The binder, a nanobody, covers a patch of methylglyoxal synthase formed by two helical stretches and a short loop, where nonpolar side chains lie among polar and positively charged ones. All structures and effects on binding described here are estimates from computer prediction, and none has been measured.

The target sequence is: MKKHTLIAIIAHDNKKADMIQFLIKNGIVLQHDKIKLIATGILGRNAEKSGFKVKKMLPCLMGGDAQIASKVAQGKINVVFMFTDPLVTNAHEVDIKMLVRICDVHNVPLATNEATAQLFLNAIVQRL

The starting nanobody is: EVQLVESGGGLVQAGGSLRLSCVASGITFSKYIMAWYRQPPGNERDWVATIADEATLYADSVKGRFTVSRDNAKNTLYLQMNSLEPEDTATYYCWDLDYDIWGQGTLVTVSS

Predicted complex (target, then binder):
Amino acid sequence: MKKHTLIAIIAHDNKKADMIQFLIKNGIVLQHDKIKLIATGILGRNAEKSGFKVKKMLPCLMGGDAQIASKVAQGKINVVFMFTDPLVTNAHEVDIKMLVRICDVHNVPLATNEATAQLFLNAIVQRL
Amino acid sequence: EVQLVESGGGLVQAGGSLRLSCVASGITFSKYIMAWYRQPPGNERDWVATIADEATLYADSVKGRFTVSRDNAKNTLYLQMNSLEPEDTATYYCWDLDYDIWGQGTLVTVSS
Repeated sequence: MKKHTLIAIIAHDNKKADMIQFLIKNGIVLQHDKIKLIATGILGRNAEKSGFKVKKMLPCLMGGDAQIASKVAQGKINVVFMFTDPLVTNAHEVDIKMLVRICDVHNVPLATNEATAQLFLNAIVQRL
Repeated sequence: EVQLVESGGGLVQAGGSLRLSCVASGITFSKYIMAWYRQPPGNERDWVATIADEATLYADSVKGRFTVSRDNAKNTLYLQMNSLEPEDTATYYCWDLDYDIWGQGTLVTVSS
């Protein structure tokens, strides 16, 4: 087993603050040197300014979600947190169906809300 | 129009305490993520502490000595600094995630 757990974070614009709040709430765990974060560009910058070390991909509009999906397909990502707003009716920059499909194909845990992400993170903590 | 103003810096002896304030003005206040950074002389800005609603997070170098808090009614972020060490000497800045803005800083000097 690899020495690091790589967690990918993605969020709709109006869920980015919720994602950052989740990270801060769990900050002791998420700042552990065996935990690595990768994020779409805007979310990643916000997480970085909030005190986390984050590898930043492109913004979702510019294909950051595709970059994360590619890393899932390559077996490089251990879990994905994708906070989506179910009330959004616009054309979506995050390709939710692609990410759900690729995580399923590669048996990578995917959390689409804070409660599920918390359960996954609690399980990750048990293995540190 | 939107501004963060830090205050409360000064000269203090090692082992002493200071309380920094950061007042937000010109914004429609919301309960956002805010942070403290510090820039030691001749160095880059280092993250110190973050607050999001009730949750707080601290850099290892300040855990147990510094406490971040917020008074939303006064649009004010605080940093209580106890057991100060000379290595804490820096200009301290606050940051607001929603507006992505910085204050102008307040200088803290800790003498040995």

Residues are numbered sequentially along each chain, without antibody conventions. At the outset, the binder's CDR1 and CDR2 loops lie mainly against target Ile20, Gln21 and Ile24, while CDR3 and framework residues Tyr37 and Trp47 meet the stretch from target Arg45 to Gly51.

The first mutant combines Thr50Arg in CDR2 with Leu97Ile and Asp100Val in CDR3, and predicted binding is greatly reduced. Thr50 originally touches target Ile24 and hydrogen-bonds to the Ser50 backbone, Leu97 rests on Ile20 and Asn46, and Asp100 forms salt bridges with Arg45 and Lys49. Arginine may crowd the threonine's site, and valine cannot pair with a charge, but no reliable complex emerges to separate these effects.

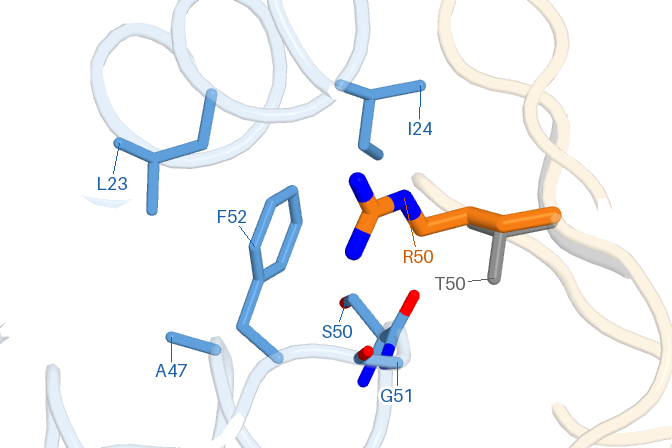
Thr50Arg, overlaid on the earlier pose near target Ile24 and Ser50, with the old side chain gray, the new one orange and target residues blue. Dashes in these pictures mark polar contacts in a single prediction; some don't hold up in repeat predictions, and the text doesn't count them.

The second mutant, with Tyr58Arg in CDR2 plus Leu97Ala and Asp100Asn, comes out behind in the prediction. Position 58 loses a marginal contact with target Gln31. Ala97 makes a backbone hydrogen bond to Arg45 but gives up the leucine's packing, and binder Ala52 leaves Ile24. Asn100 still reaches Arg45 and Lys49, though its neutral amide is probably a poorer partner for them than a carboxylate.

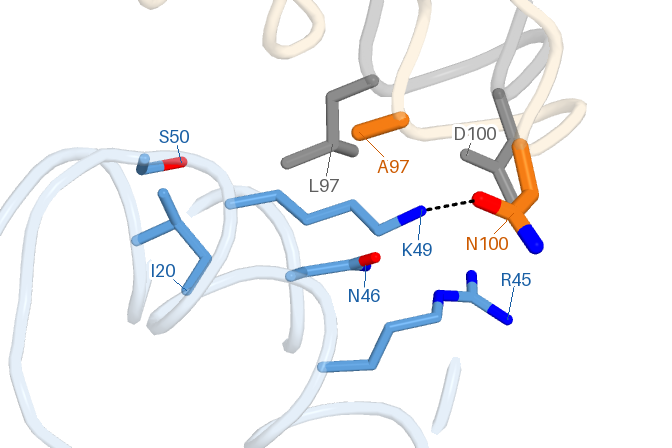
Leu97Ala and Asp100Asn, with target Ile20, Arg45, Asn46 and Lys49.

With Ser30Asp in CDR1 and Ala55Trp and Leu57Ile in CDR2, predicted binding is improved. Position 30 makes no lasting contact before or after. Trp55 meets target Ile24 and Lys25 as alanine did, but offers a broad ring to their hydrocarbon portions. Ile57 keeps Gly27 and Phe52 and exchanges polar Gln31 for nonpolar Ile24. Better coverage of Ile24 is a plausible explanation, and all three mutations are carried forward.

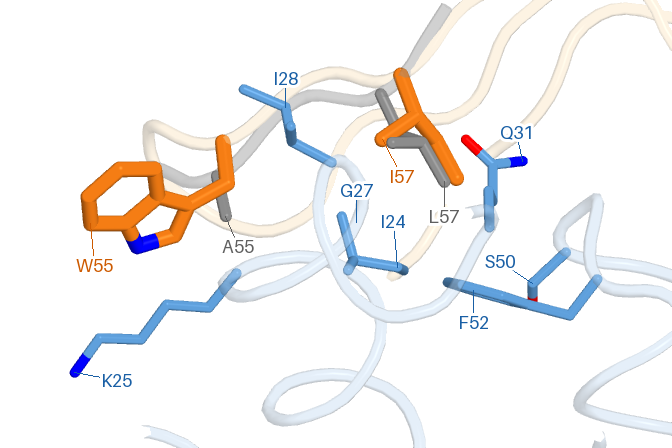
Ala55Trp and Leu57Ile, with target Ile24, Lys25, Gly27, Gln31 and Phe52.

Pairing Ile57Val with Asp100Trp puts the next mutant far behind the best design so far, and the prediction yields no dependable pose. Valine shortens the side chain lying on target Ile24, Gly27 and Phe52, while tryptophan replaces the salt bridge to Lys49 with uncharged bulk. Either could be responsible.

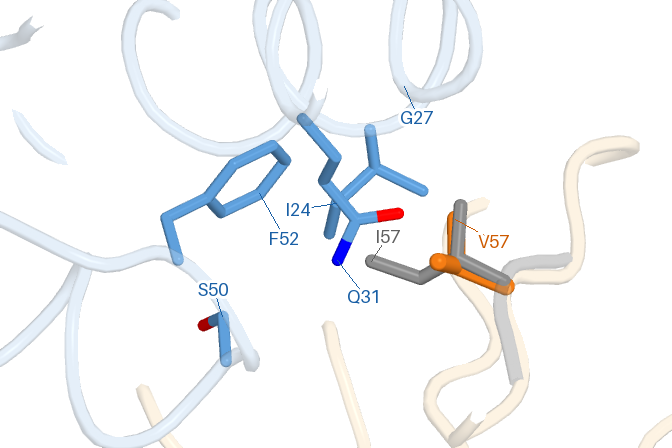
Ile57Val, overlaid on the earlier pose beside target Ile24, Gly27 and Phe52.

The fifth mutant carries Lys31Ala in CDR1 with Ala52Thr and Ile57Gly in CDR2. Predicted binding is sharply reduced, and the binder's placement becomes uncertain. Lys31 has no regular partner to lose. A branched threonine, however, may not fit where Ala52 meets target Gln21 and Ile24, and glycine removes the whole side chain that covers Phe52.

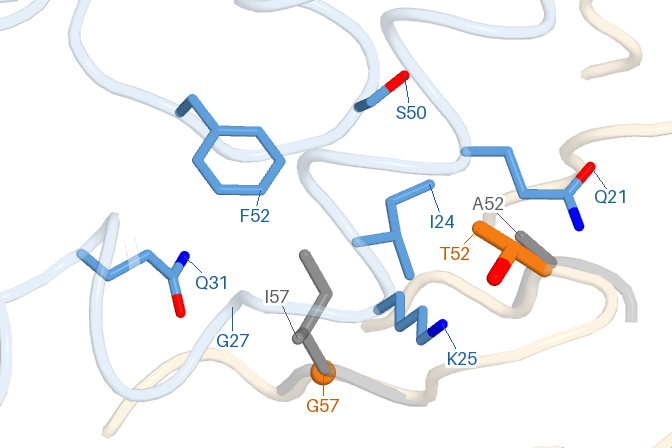
Ala52Thr and Ile57Gly, overlaid on the earlier pose with target Gln21, Ile24 and Phe52.

Lys31Pro, Asp53Glu and Trp95Tyr, one mutation in each CDR, together come out far behind in the prediction. Asp53 only grazes target Gln21, whereas Trp95 lies against Lys49. Tyrosine offers that lysine a smaller ring, and proline may distort CDR1, but without a credible modelled complex both ideas remain conjecture.

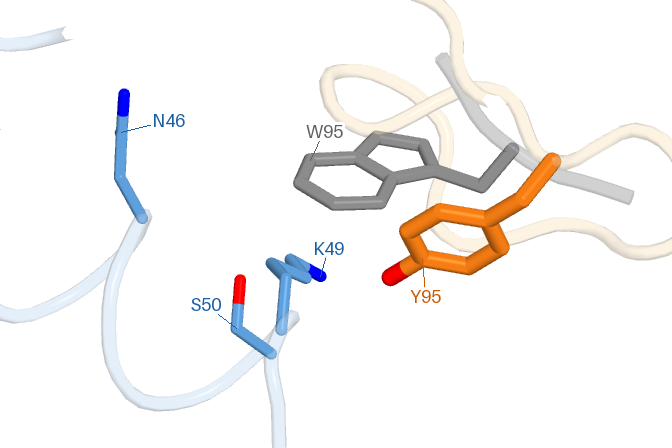
Trp95Tyr, with target Asn46, Lys49 and Ser50.

The seventh mutant introduces Ile33Phe in CDR1 and Leu97Phe in CDR3, and predicted binding is much reduced. Phe33 retains the isoleucine's contacts with target Ile20, Gln21 and Ile24, while Phe97 keeps Asn46 but trades Ile20 for Ala17. Elsewhere, binder Ala52 loses Gln21, and Ile57 shifts from Ile24 to Gln31. Two rigid rings seem to disturb the fit along this helix.

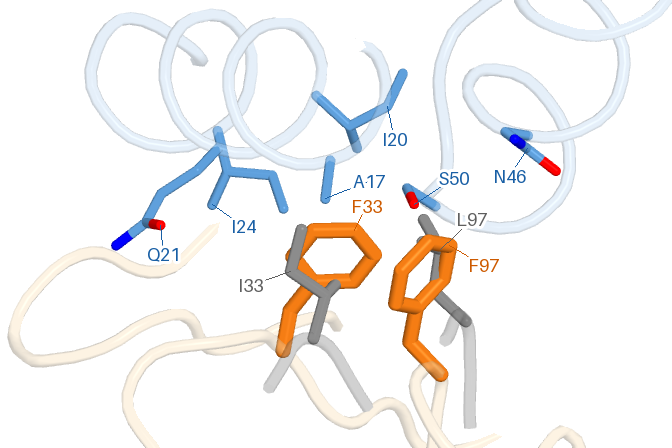
Ile33Phe and Leu97Phe, with target Ala17, Ile20, Gln21, Ile24 and Asn46.

Thr50Asn, Ala52Gln and Leu97Arg leave the eighth mutant far behind, with no trustworthy pose in the prediction. All three original side chains touch target Ile20 or Ile24. Larger, more polar replacements would presumably have to shed water against these isoleucines with little compensation.

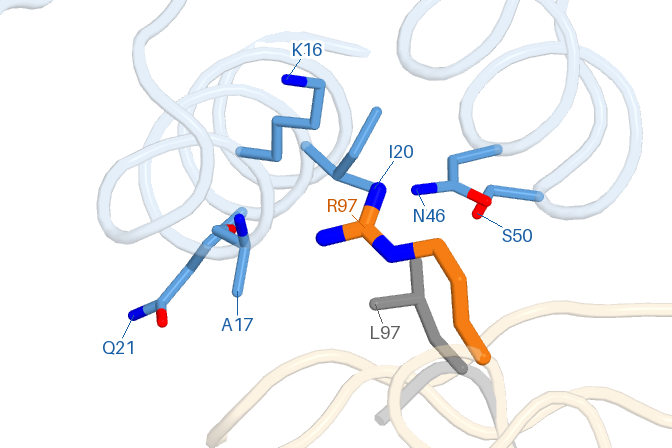
Leu97Arg, overlaid on the earlier pose near target Lys16, Ala17, Ile20 and Asn46.

The single mutation Tyr32Ala, in CDR1, comes out ahead in the prediction and joins the best design so far. Neither tyrosine nor alanine touches the target consistently, so direct contacts do not explain the gain. Binder Asp100 recovers a salt bridge to target Arg45 that had lapsed, which may reflect a small adjustment of the loops.

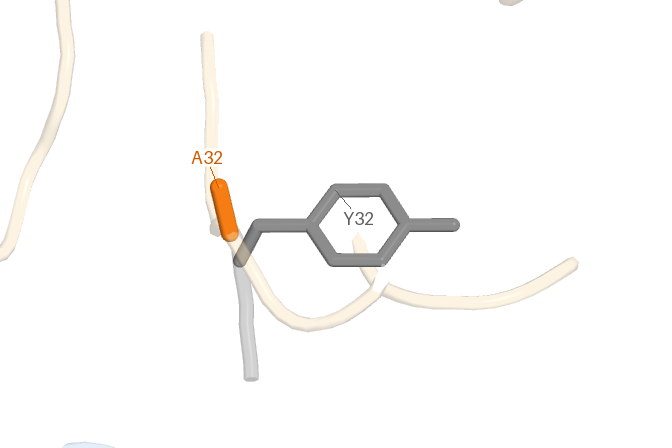
Tyr32Ala, with no target residue close enough to be drawn.

When Ile57Lys is combined with Asp100Ser, predicted binding is greatly reduced and no convincing complex forms. Lysine would bring a charge to the nonpolar site around target Ile24 and Phe52, and serine forfeits the salt bridges to Arg45 and Lys49. Both changes also make the binder more positive, which may suit this basic surface poorly.

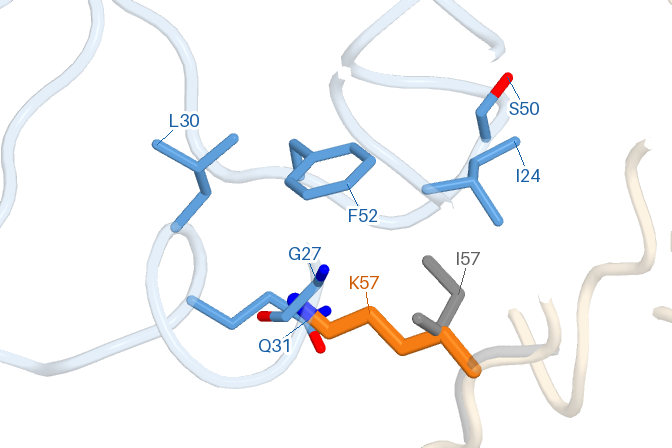
Ile57Lys, overlaid on the earlier pose beside target Ile24, Gly27, Gln31 and Phe52.

The eleventh mutant alters CDR3 with Leu97Met and Asp98Met, and predicted binding is improved. Leu97 at this stage rests only on target Ile20, whereas Met97 spans Ala17, Ile20 and Asn46, probably helped by its flexible, unbranched chain. Position 98 merely brushes Ala17 with either residue. The contacts point toward Met97, although the two mutations are not tested apart, and both are kept.

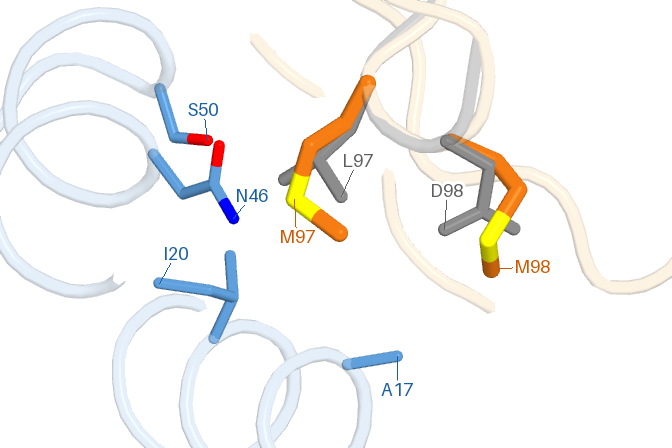
Leu97Met and Asp98Met, with target Ala17, Ile20 and Asn46.

Trp95Asp with Met98Tyr, again in CDR3, falls far behind in the prediction. Asp95 forms a salt bridge with target Lys49, the backbones of binder residues 96 and 97 hydrogen-bond to that lysine, and Tyr98 touches Asn46 and bonds to the Ala17 backbone. Yet Lys49 loses its packing against both Trp95 and Tyr37, and binder Ile33 slips from Ala17 and Gln21 toward Ile24. The added polar bonds apparently cannot repay the lost aromatic cover.

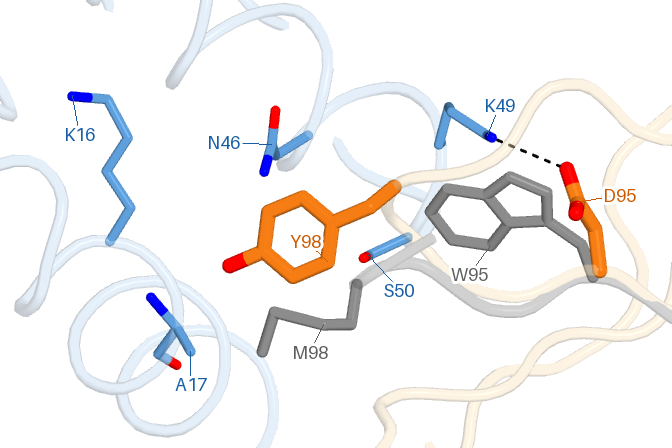
Trp95Asp and Met98Tyr, with target Ala17, Asn46 and Lys49.

For Thr50Asn together with Asp100Trp, predicted binding is much reduced and the pose is unresolved. Asparagine lacks the methyl group that threonine can offer target Ile24 and may disturb the hydrogen bond to Ser50, while tryptophan removes the charge facing Lys49. Each has appeared in an earlier unfavorable combination, but neither is tested alone.

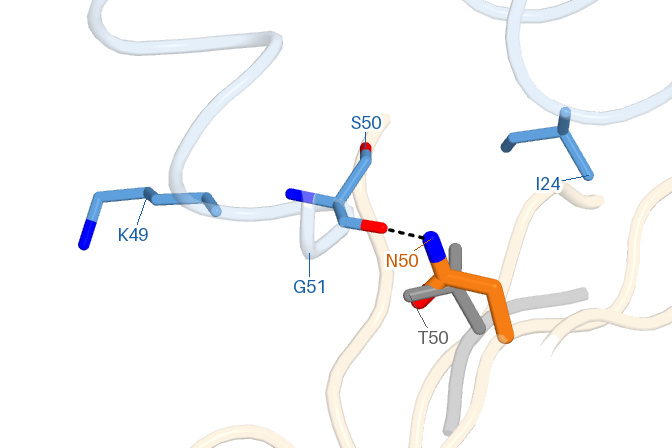
Thr50Asn, with target Ile24, Lys49, Ser50 and Gly51.

The fourteenth mutant has only Trp55Tyr, in CDR2, and predicted binding is essentially unchanged. Tyrosine preserves the packing on target Ile24 and Lys25 while losing the tryptophan's contact with Gln21, suggesting that either ring covers what matters here. The best design so far retains Trp55.

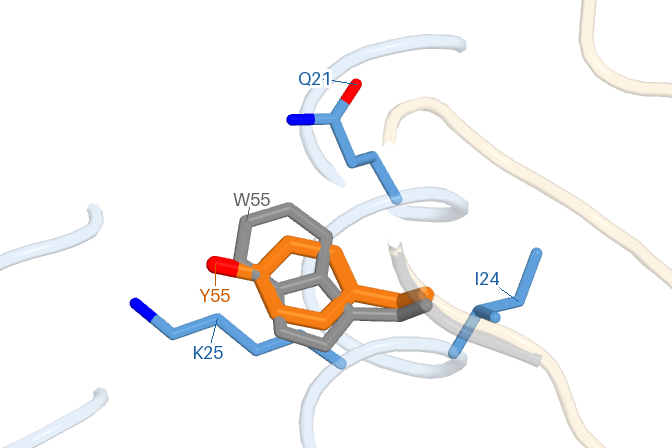
Trp55Tyr, with target Gln21, Ile24 and Lys25.

Ile33Thr, Tyr58Phe and Asp100Ser, spread across the three CDRs, come out far behind in the prediction. Ile33 lies against target Ala17, Ile20 and Gln21, but the smaller, polar threonine only skims the surface. Phe58 drops the faint contact with Gln31, and Ser100 hardly reaches Lys49. Nonpolar packing and a salt bridge are lost together, and both probably contribute.

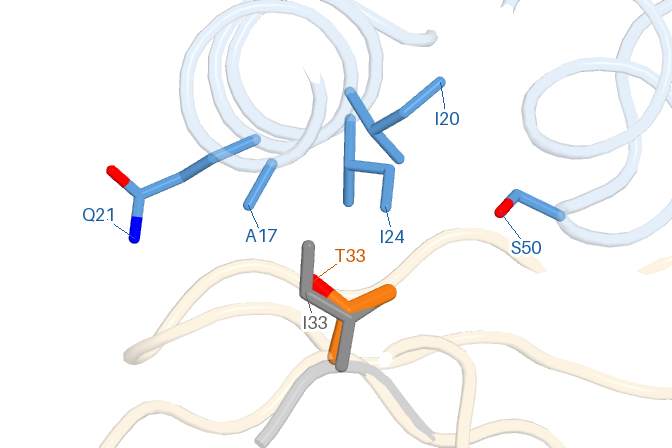
Ile33Thr, with target Ala17, Ile20, Gln21 and Ile24.

With Trp95Phe alone, in CDR3, predicted binding is reduced. Phenylalanine still lies against target Lys49, so the contact partner is the same. Tryptophan's larger, more electron-rich ring probably covers the lysine's chain better and interacts more favorably with its charge, an interpretation consistent with the earlier tyrosine and aspartate mutants.

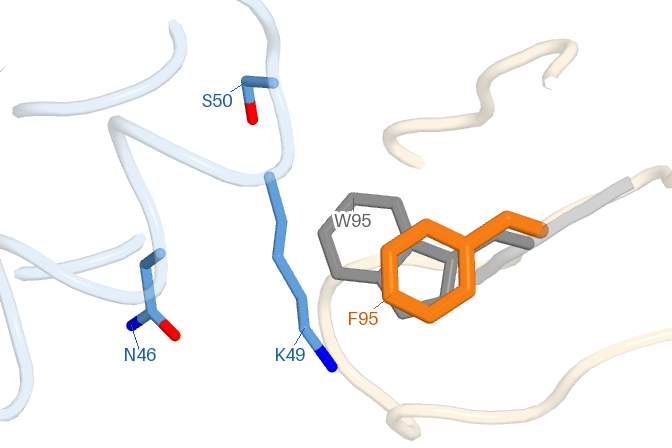
Trp95Phe, with target Asn46, Lys49 and Ser50.

The best design overall is the eleventh mutant, which carries Ser30Asp, Tyr32Ala, Ala55Trp, Leu57Ile, Leu97Met and Asp98Met. It comes out far ahead of the starting nanobody in the prediction, and its interface is modelled with confidence.

Its sequence is: EVQLVESGGGLVQAGGSLRLSCVASGITFDKAIMAWYRQPPGNERDWVATIADEWTIYADSVKGRFTVSRDNAKNTLYLQMNSLEPEDTATYYCWDMMYDIWGQGTLVTVSS

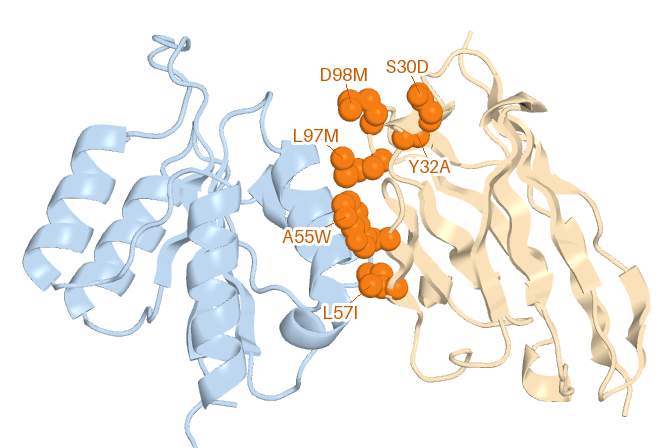
The whole final complex, with the target pale blue, the binder pale orange and side chains that differ from the start as orange spheres.

On this target, the predictions favor close, largely nonpolar coverage of the helix bearing Ile20 and Ile24. The binder supplies it with isoleucine at 33 and 57, flexible methionine at 97, compact Thr50 and Ala52, and tryptophan or tyrosine at 55. Alanine is preferred to tyrosine at 32, apparently for indirect reasons. Target Lys49 is best served by aromatic packing from Trp95 and Tyr37 with the charge of Asp100 alongside, while Tyr37, Trp47 and Thr50 hydrogen-bond to the target backbone at Lys49 and Ser50.

The predictions argue against a smaller ring at 95, or exchanging that ring for a salt bridge. They also disfavor removing the charge at 100, enlarging 50 or 52, shrinking or charging 57, and placing phenylalanines at both 33 and 97, although these warnings rest on mutations made in combination.